Designing a minibinder against a bacterial PIN domain-containing protein

The target, a bacterial PIN domain-containing protein, has this sequence: MERAGVKYLLDTAVWINGVTLPEVLPQRIRRVLAKEDLKALCSVSLLETAILYRLRRLEFEGTLPDLFAAGLSADLRLVELTPAIAARTNELPQDFPGDPFDRTIVATAAVLNLRLITADSAIRDSRSCAVVYYPFKPSRART

The starting minibinder has this sequence: DEARRELEELLAEFKAVVDAAEEAGKGEELVKQARVLYRFLFEEGLDMSPEDREEDMDPARQYMAELREALAQ

Predicted complex (target, then binder):
């Protein structure tokens, strides 16, 4: 059951950038990230982040545990996968992009009635959950 | 003032459209998403900058247009 006060779900990129490169986020998004007790992160975003770290796609000078310690503050609610969320992934539109991380994150927002903060126009256009969409410059991750 | 009046007018229209769609059993998934946005605008809309507020009012107009289309069917 959703706890009172949480209104936003962060996608993985928004969370990582908030920790490592906040200047690439629009001021509106940075204001949301600064507010206490309004935001959640899906636990699968931790796995996605670990994959990006292993692939050297993050600009972070530290260990992966250091990144998690910096990004998982008391005012960020970590949401675990539930049977309801897992089932919801199969109810997404047939043309949804199909990325398992995206599907799980979108399903979490839909089940918990949260607005997903994302720069992904395909997620916005899928109309699978309510969003806060913003246009975003590419990540500064190394290629 | 003008910003408060504009938001209140939007919210009244938004609520009326969403309520009508829900009562008609039309656009059930869109109704759920629209209520999430309505609640946010109702609770936070006057505390936002004008630019941020307009970015959330645009999606509300989009939901209303889609729900009106569903109601017309």
């Amino acid at each position: 059951m959703e706890r009172a006060g949480v209104k936003y779900l962060l996608d993985t990129a928004v969370w990582i950038n908030g920790v490592t490169l906040p200047e690439v986020l629009p001021q509106r998004i940075r204001r949301v990230l600064a507010k206490e007790d309004l935001k959640a992160l899906c636990s699968v975003s931790l796995l996605e982040t670990a994959i990006l770290y292993r692939l050297r796609r993050l600009e972070f000078e530290g260990t992966l545990p250091d990144l998690f310690a910096a990004g998982l503050s008391a005012d960020l609610r970590l949401v675990e996968l539930t049977p309801a969320i897992a089932a919801r992934t199969n109810e997404l539109p047939q043309d949804f992009p199909g990325d398992p991380f995206d599907r799980t994150i979108v399903a979490t927002a839909a089940v918990l009635n949260l607005r997903l903060i994302t720069a992904d126009s395909a997620i916005r256009d899928s109309r699978s959950c309510a969003v806060v969409y913003y246009p975003f410059k590419p990540s500064r991750a190394r290629t | 003032d003008e910003a408060r009046r504009e938001l209140e007018e939007l919210l009244a229209e938004f609520k009326a459209v969403v309520d009508a769609a829900e009562e008609a059993g039309k656009g059930e998934e869109l109704v759920k998403q629209a209520r999430v946005l309505y609640r946010f605008l109702f609770e936070e809309g006057l505390d936002m900058s004008p630019e941020d507020r307009e970015e959330d009012m645009d999606p509300a107009r989009q939901y209303m247009a889609e729900l009106r289309e569903a109601l017309a069917q």

The site is rich in positive charge. It includes the target's Arg28, Arg31 and Arg88 in helices, Tyr8 and Arg115 in strands, and Lys7, Asn113 and the stretch from Arg127 to Ala130 in loops. The binder faces it with its second and third helices.

Every structure here is computed, as is every verdict on whether binding rises, falls or holds. Each step is compared with the parent, meaning the best design so far.

What would you expect from serine in place of Glu29, asparagine in place of Gln33 and glutamate in place of Pro59? Expect much stronger predicted binding. In helix 2, Ser29 gives up a salt bridge to the target's Arg88. Gln33 hydrogen-bonds to the backbone of the target's Arg127, and the shorter Asn33 extends this to the backbones of Cys129 and Ala130. In helix 3, Glu59 forms a salt bridge with the target's Arg115, where proline has no lasting contact. The credit cannot be divided from this step alone, and all three mutations pass into the new parent.

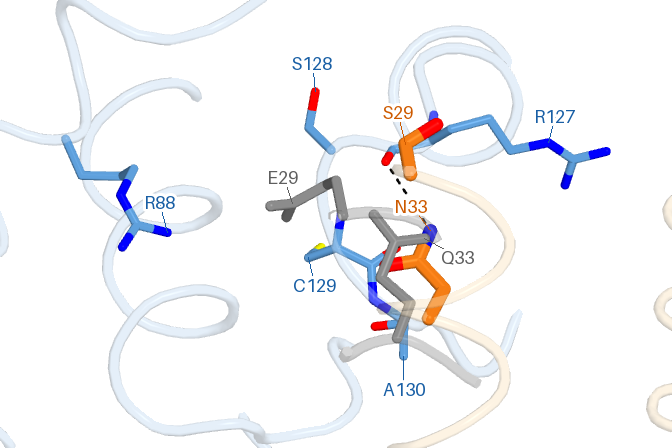
Asn33 and Ser29 near the target's Arg88 and Arg127 to Ala130, with old side chains gray, new ones orange and target residues blue. Dashes in these pictures mark polar contacts in a single prediction; the description keeps to bonds found in a majority of the models.

Does methionine in place of Asp56 improve binding? No, it makes predicted binding far worse. Asp56, in helix 3, forms salt bridges with the target's Arg28 and Arg115, whereas the variant has no reliable placement on the target. Uncharged methionine probably leaves those arginines without an important partner.

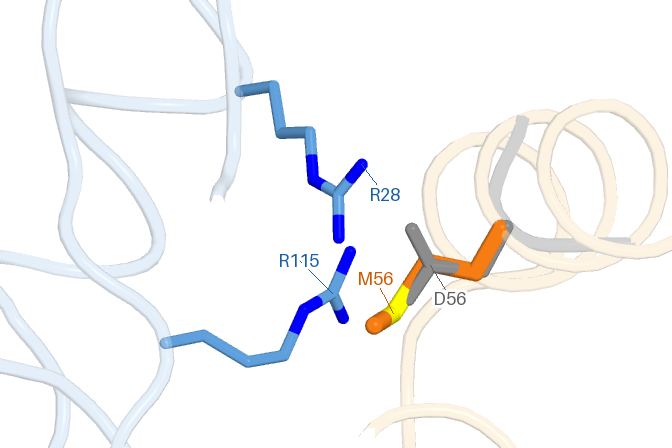
Methionine in place of Asp56, overlaid on the parent's pose by the target's Arg28 and Arg115.

If aspartate went in place of Val36, would the complex be more or less stable? Much less stable, by prediction. Val36, in helix 2, rests against the target's Asn113 and Ala130, and with aspartate no convincing complex emerges. Even on a positive target, this spot seems ill suited to a carboxylate, which is costly to strip of water.

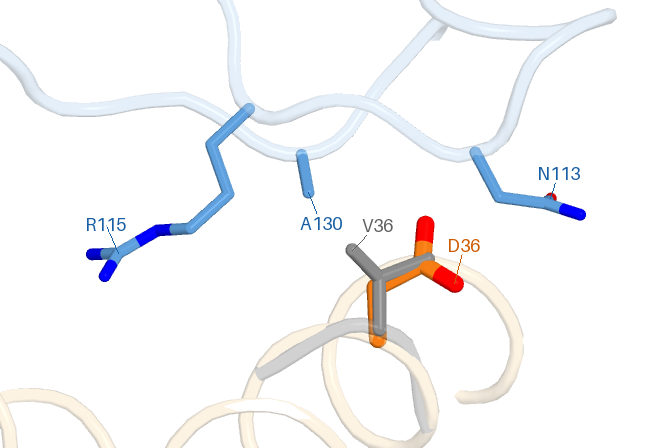
Aspartate in place of Val36, overlaid on the parent's pose by the target's Asn113, Arg115 and Ala130.

Would restoring proline in place of Glu59 make the binder better or worse? Worse, as modelled. The salt bridge to the target's Arg115 disappears, and proline offers no regular contact in return. This reversal isolates one of the opening mutations and shows that Glu59 contributes, plausibly through its charge and perhaps also because it suits a helix better.

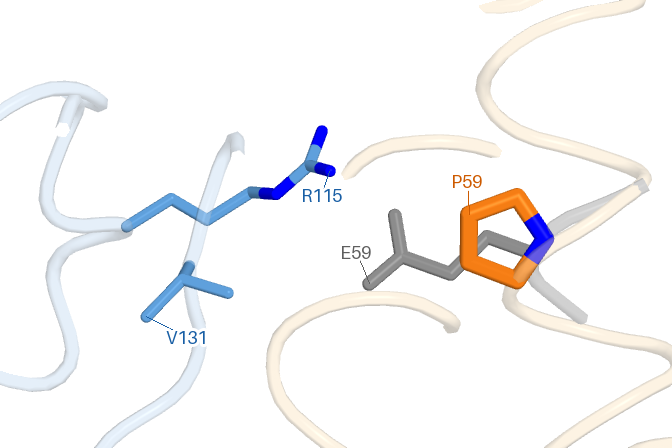
Proline in place of Glu59, with the target's Arg115 and Val131.

What would you expect from isoleucine in place of Val36, lysine in place of Phe40 and glutamine in place of Asp56? Expect far weaker predicted binding. In the parent, Phe40 of helix 2 lies against the target's Lys7, Tyr8 and Arg115, while the variant cannot be placed with confidence. Lysine brings positive charge to a positive patch, and glutamine removes Asp56's charge. Either could hurt, and isoleucine's own effect is unknown.

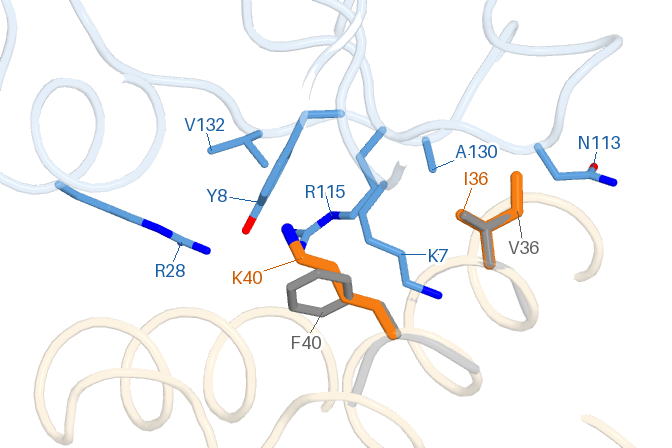
Ile36 and Lys40, overlaid on the parent's pose near the target's Lys7, Tyr8, Asn113, Arg115 and Ala130.

Does serine in place of Asp56 improve binding? No, the prediction is far worse, and the binding position becomes uncertain. Serine is small and polar but cannot form salt bridges with the target's Arg28 and Arg115. Since it fares like methionine, excess bulk alone is an unlikely explanation for the losses here.

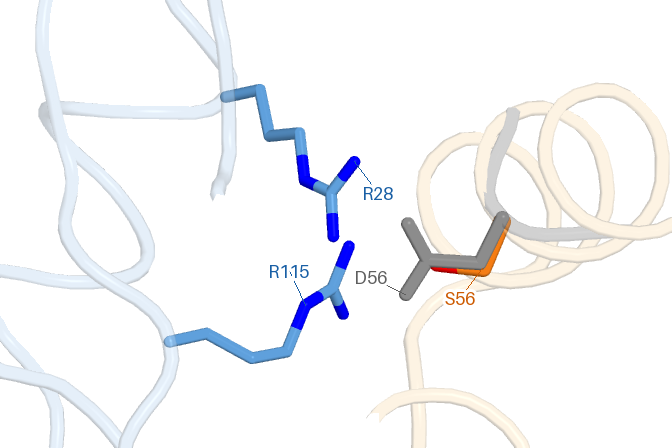
Serine in place of Asp56, overlaid on the parent's pose by the target's Arg28 and Arg115.

With alanine in place of Val36, arginine in place of Glu44 and alanine in place of Asp56, would the complex be more or less stable? Much less stable, in the computation, with no dependable arrangement. The alanines trim Val36's packing surface and remove Asp56's charge. Glu44 of helix 2 lies against the target's Lys7, which could repel arginine. Their separate effects are unresolved.

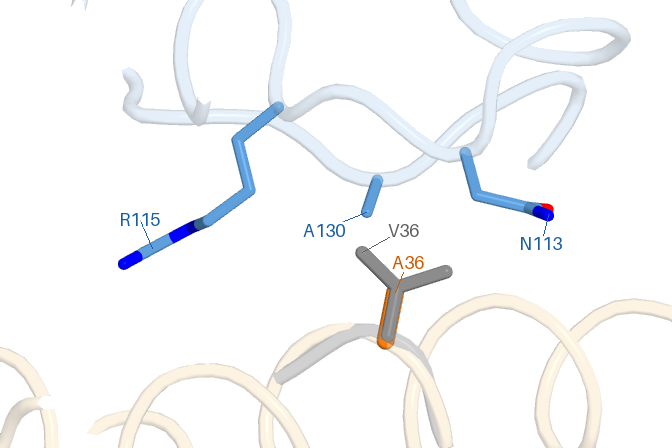
Alanine in place of Val36, overlaid on the parent's pose by the target's Asn113, Arg115 and Ala130.

Would aspartate in place of Asn33, alanine in place of Leu37 and proline in place of Asp52 make the binder better or worse? Far worse, as predicted. The binder sits differently, and none of these positions holds a lasting contact. Asn33's backbone hydrogen bonds go, along with Leu37's faint touch on the target's Arg115. Asp52, in helix 3, loses its packing against the target's Arg28 and its salt bridge to Arg31. Any of these losses could contribute.

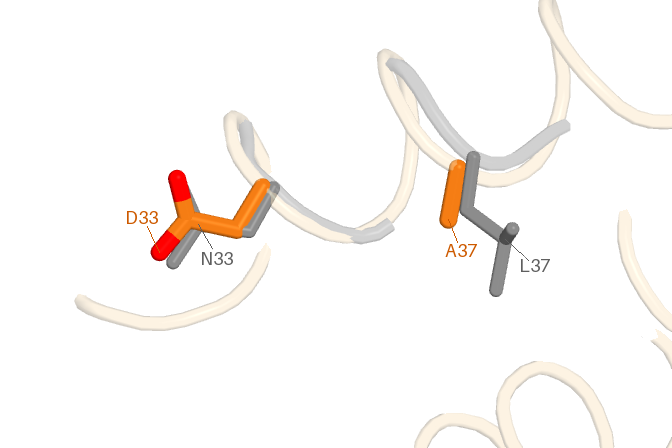
Asp33 and Ala37, with the parent laid onto the variant's pose and no target residue near enough to draw.

What would you expect from methionine in place of Glu59? Expect weaker predicted binding. Methionine trades the salt bridge with the target's Arg115 for packing against its Val131. The binder's Gln62 gains a hydrogen bond to the target's Arg127, and Glu66 gains packing there, yet these apparently fall short. As with proline, the result suggests that negative charge matters at position 59.

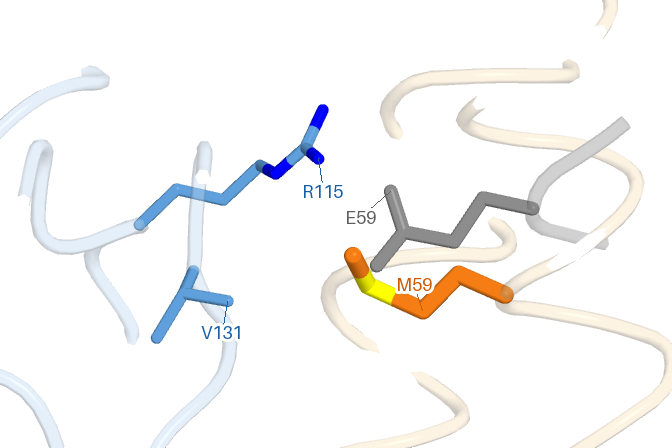
Methionine in place of Glu59, with the target's Arg115 and Val131.

Does glutamate in place of Asp56 improve binding? No, predicted binding is far worse. Glu56 keeps the salt bridges to the target's Arg28 and Arg115. However, the binder's Glu59 switches from Arg115 to the target's Arg127, which the binder's Tyr63 now also packs against. The contacts do not fully explain so large a loss, but the extra methylene may upset the spacing. Position 56 appears to need both aspartate's charge and its length.

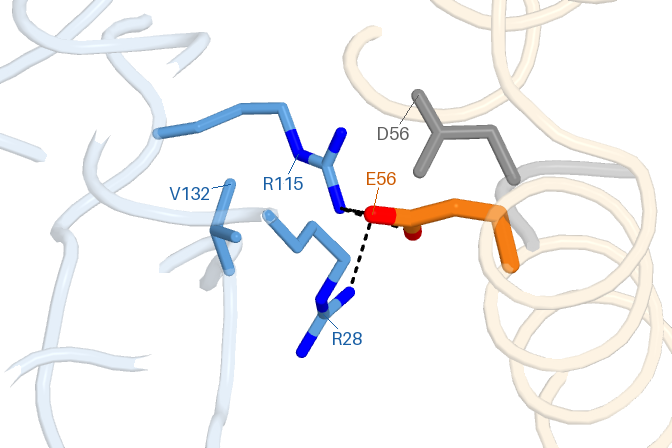
Glutamate in place of Asp56, with the target's Arg28, Arg115 and Val132.

With tyrosine in place of both Leu30 and Asn33, and aspartate in place of Glu66, would the complex be more or less stable? Much less stable, the prediction says, with no trustworthy placement. In the parent, Leu30 of helix 2 grazes the target's Arg127, and Glu66 of helix 3 forms a salt bridge with it. Bulky rings may crowd the loop that Asn33 holds, and aspartate may lack the reach, but no one mutation can be blamed.

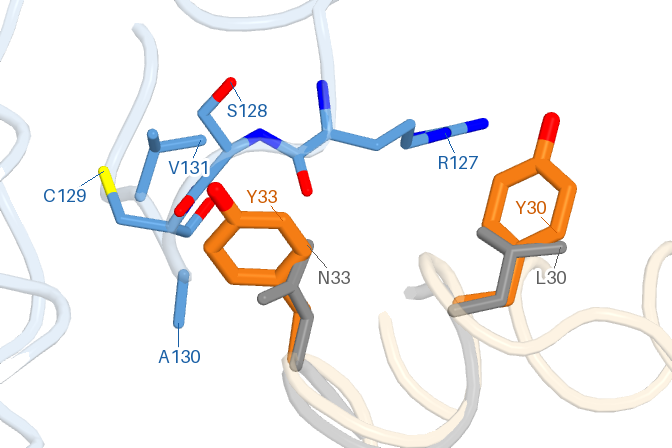
Tyr33 and Tyr30, overlaid on the parent's pose by the target's Arg127 to Val131.

Would alanine in place of Ser49 make the binder better or worse? Far worse, as computed. Ser49, in the loop between helices 2 and 3, only brushes the target's Arg31, yet the variant has no well-defined binding position. So faint a contact does not explain the size of the drop.

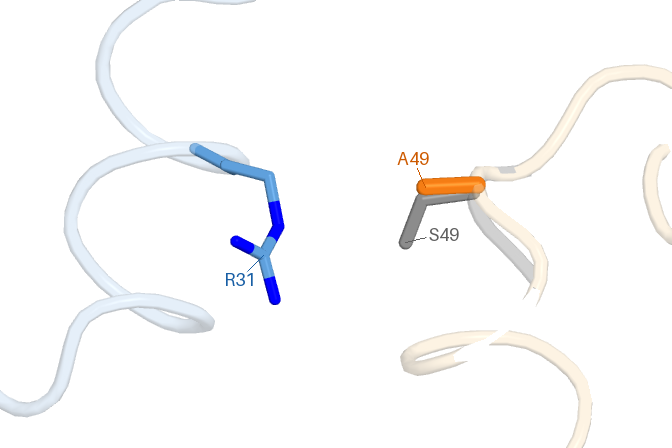
Alanine in place of Ser49, overlaid on the parent's pose by the target's Arg31.

What would you expect from tryptophan in place of Met48? Expect weaker predicted binding. Met48, in the same loop, hardly meets the target's Arg28, while tryptophan packs against its Arg28, Val32 and Lys35. The binder's Glu59 also gains a salt bridge to the target's Arg127, and Tyr63 packs there. These added contacts leave the loss unexplained, though the large ring may shift the binder into a poorer fit.

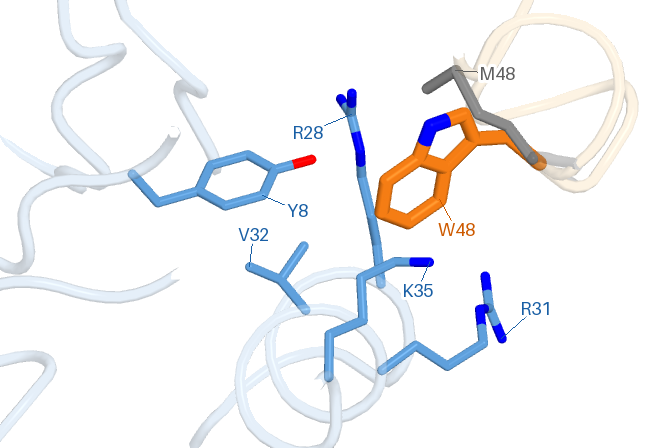
Tryptophan in place of Met48, with the parent laid onto the variant's pose by the target's Arg28, Val32 and Lys35.

Does putting alanine in place of both Phe40 and Asp52, with methionine in place of Asp56, improve binding? No, predicted binding is far worse, and no credible complex forms. The mutations remove the ring beside the target's Tyr8 and acidic partners of its Arg28, Arg31 and Arg115. Met56 is already very damaging alone, so this says little about either alanine.

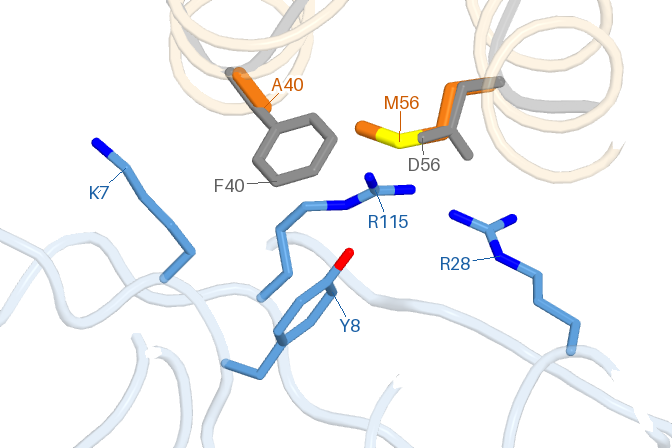
Ala40 and Met56, overlaid on the parent's pose by the target's Lys7, Tyr8, Arg28 and Arg115.

If glutamine went in place of Lys32, would the complex be more or less stable? More stable, by prediction. Lys32, in helix 2, has no consistent contact, whereas glutamine hydrogen-bonds to the target's Arg88 and Asn113 and to the backbone of its Ala110. A neutral amide can both donate and accept hydrogen bonds, and dropping a positive charge near Arg88 may also help. Gln32 joins the parent.

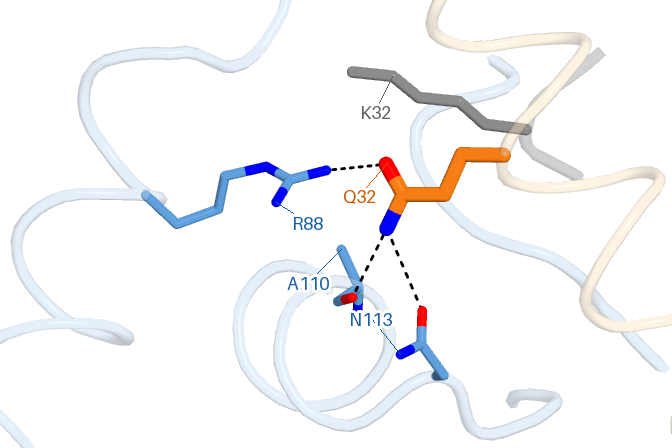
Glutamine in place of Lys32, with the target's Arg88, Ala110 and Asn113.

Would isoleucine in place of Ser49 make the binder better or worse? Better, as modelled. Serine's glancing contact with the target's Arg31 becomes real packing, plausibly along the arginine's hydrocarbon stem. Given alanine's result, being nonpolar is not enough, and isoleucine's greater reach may make up for the lost hydroxyl. Ile49 is carried forward.

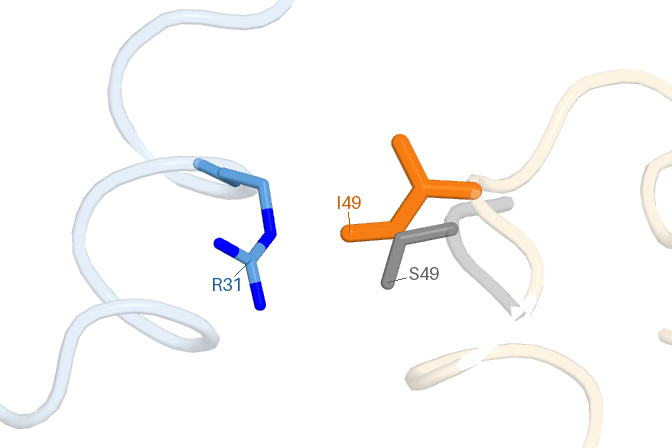
Isoleucine in place of Ser49, with the target's Arg31.

What would you expect from aspartate in place of both Asn33 and Glu43, with glutamine in place of Glu59? Expect far weaker predicted binding, with no reliable placement. Aspartate lacks the amide that lets Asn33 donate hydrogen bonds to the target's backbone. Shortening Glu43, in helix 2, may strain its salt bridge to the target's Lys7, and Gln59 has no charge to pair with the target's Arg115. The blame cannot be apportioned.

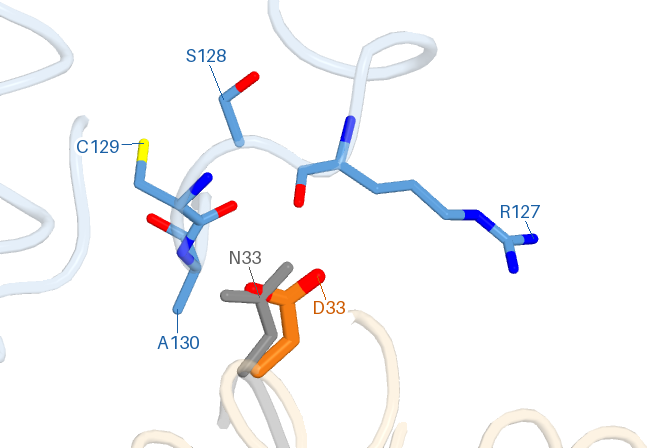
Aspartate in place of Asn33, overlaid on the parent's pose by the target's Arg127 to Ala130.

The best design overall carries Ser29, Gln32, Asn33, Ile49 and Glu59, and is predicted to bind far better than the start, with a confidently modelled interface. Its sequence is: DEARRELEELLAEFKAVVDAAEEAGKGESLVQNARVLYRFLFEEGLDMIPEDREEDMDEARQYMAELREALAQ

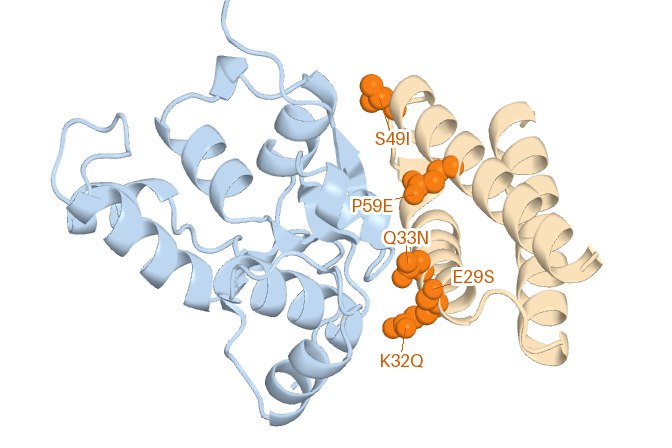
The whole final complex, with the target pale blue, the binder pale orange and side chains that differ from the start as orange spheres.

The predictions favor a binder that meets this target's basic residues with well-placed acids. The clearest requirement is aspartate at binder position 56, pairing with the target's Arg28 and Arg115, with glutamate at 59 also engaging Arg115. The binder's Asp52, Glu55, Glu43 and Glu66 pair with the target's Arg31, Arg28, Lys7 and Arg127 respectively, though none is tested alone.

Elsewhere they favor neutral side chains on the binder: valine at 36 against the target's Asn113 and Ala130, isoleucine at 49 against Arg31, and glutamine over lysine at 32, although its hydrogen bonds are not among the final model's steady contacts. Asn33 on the target's loop backbone and Phe40 by its Lys7, Tyr8 and Arg115 also look worth keeping, but change only alongside other mutations.

The predictions argue against replacing Asp56, even with glutamate, and against aspartate at 36, proline or methionine at 59, alanine at 49 and tryptophan at 48. Neither added negative charge nor added contact is favored unless it fits its spot.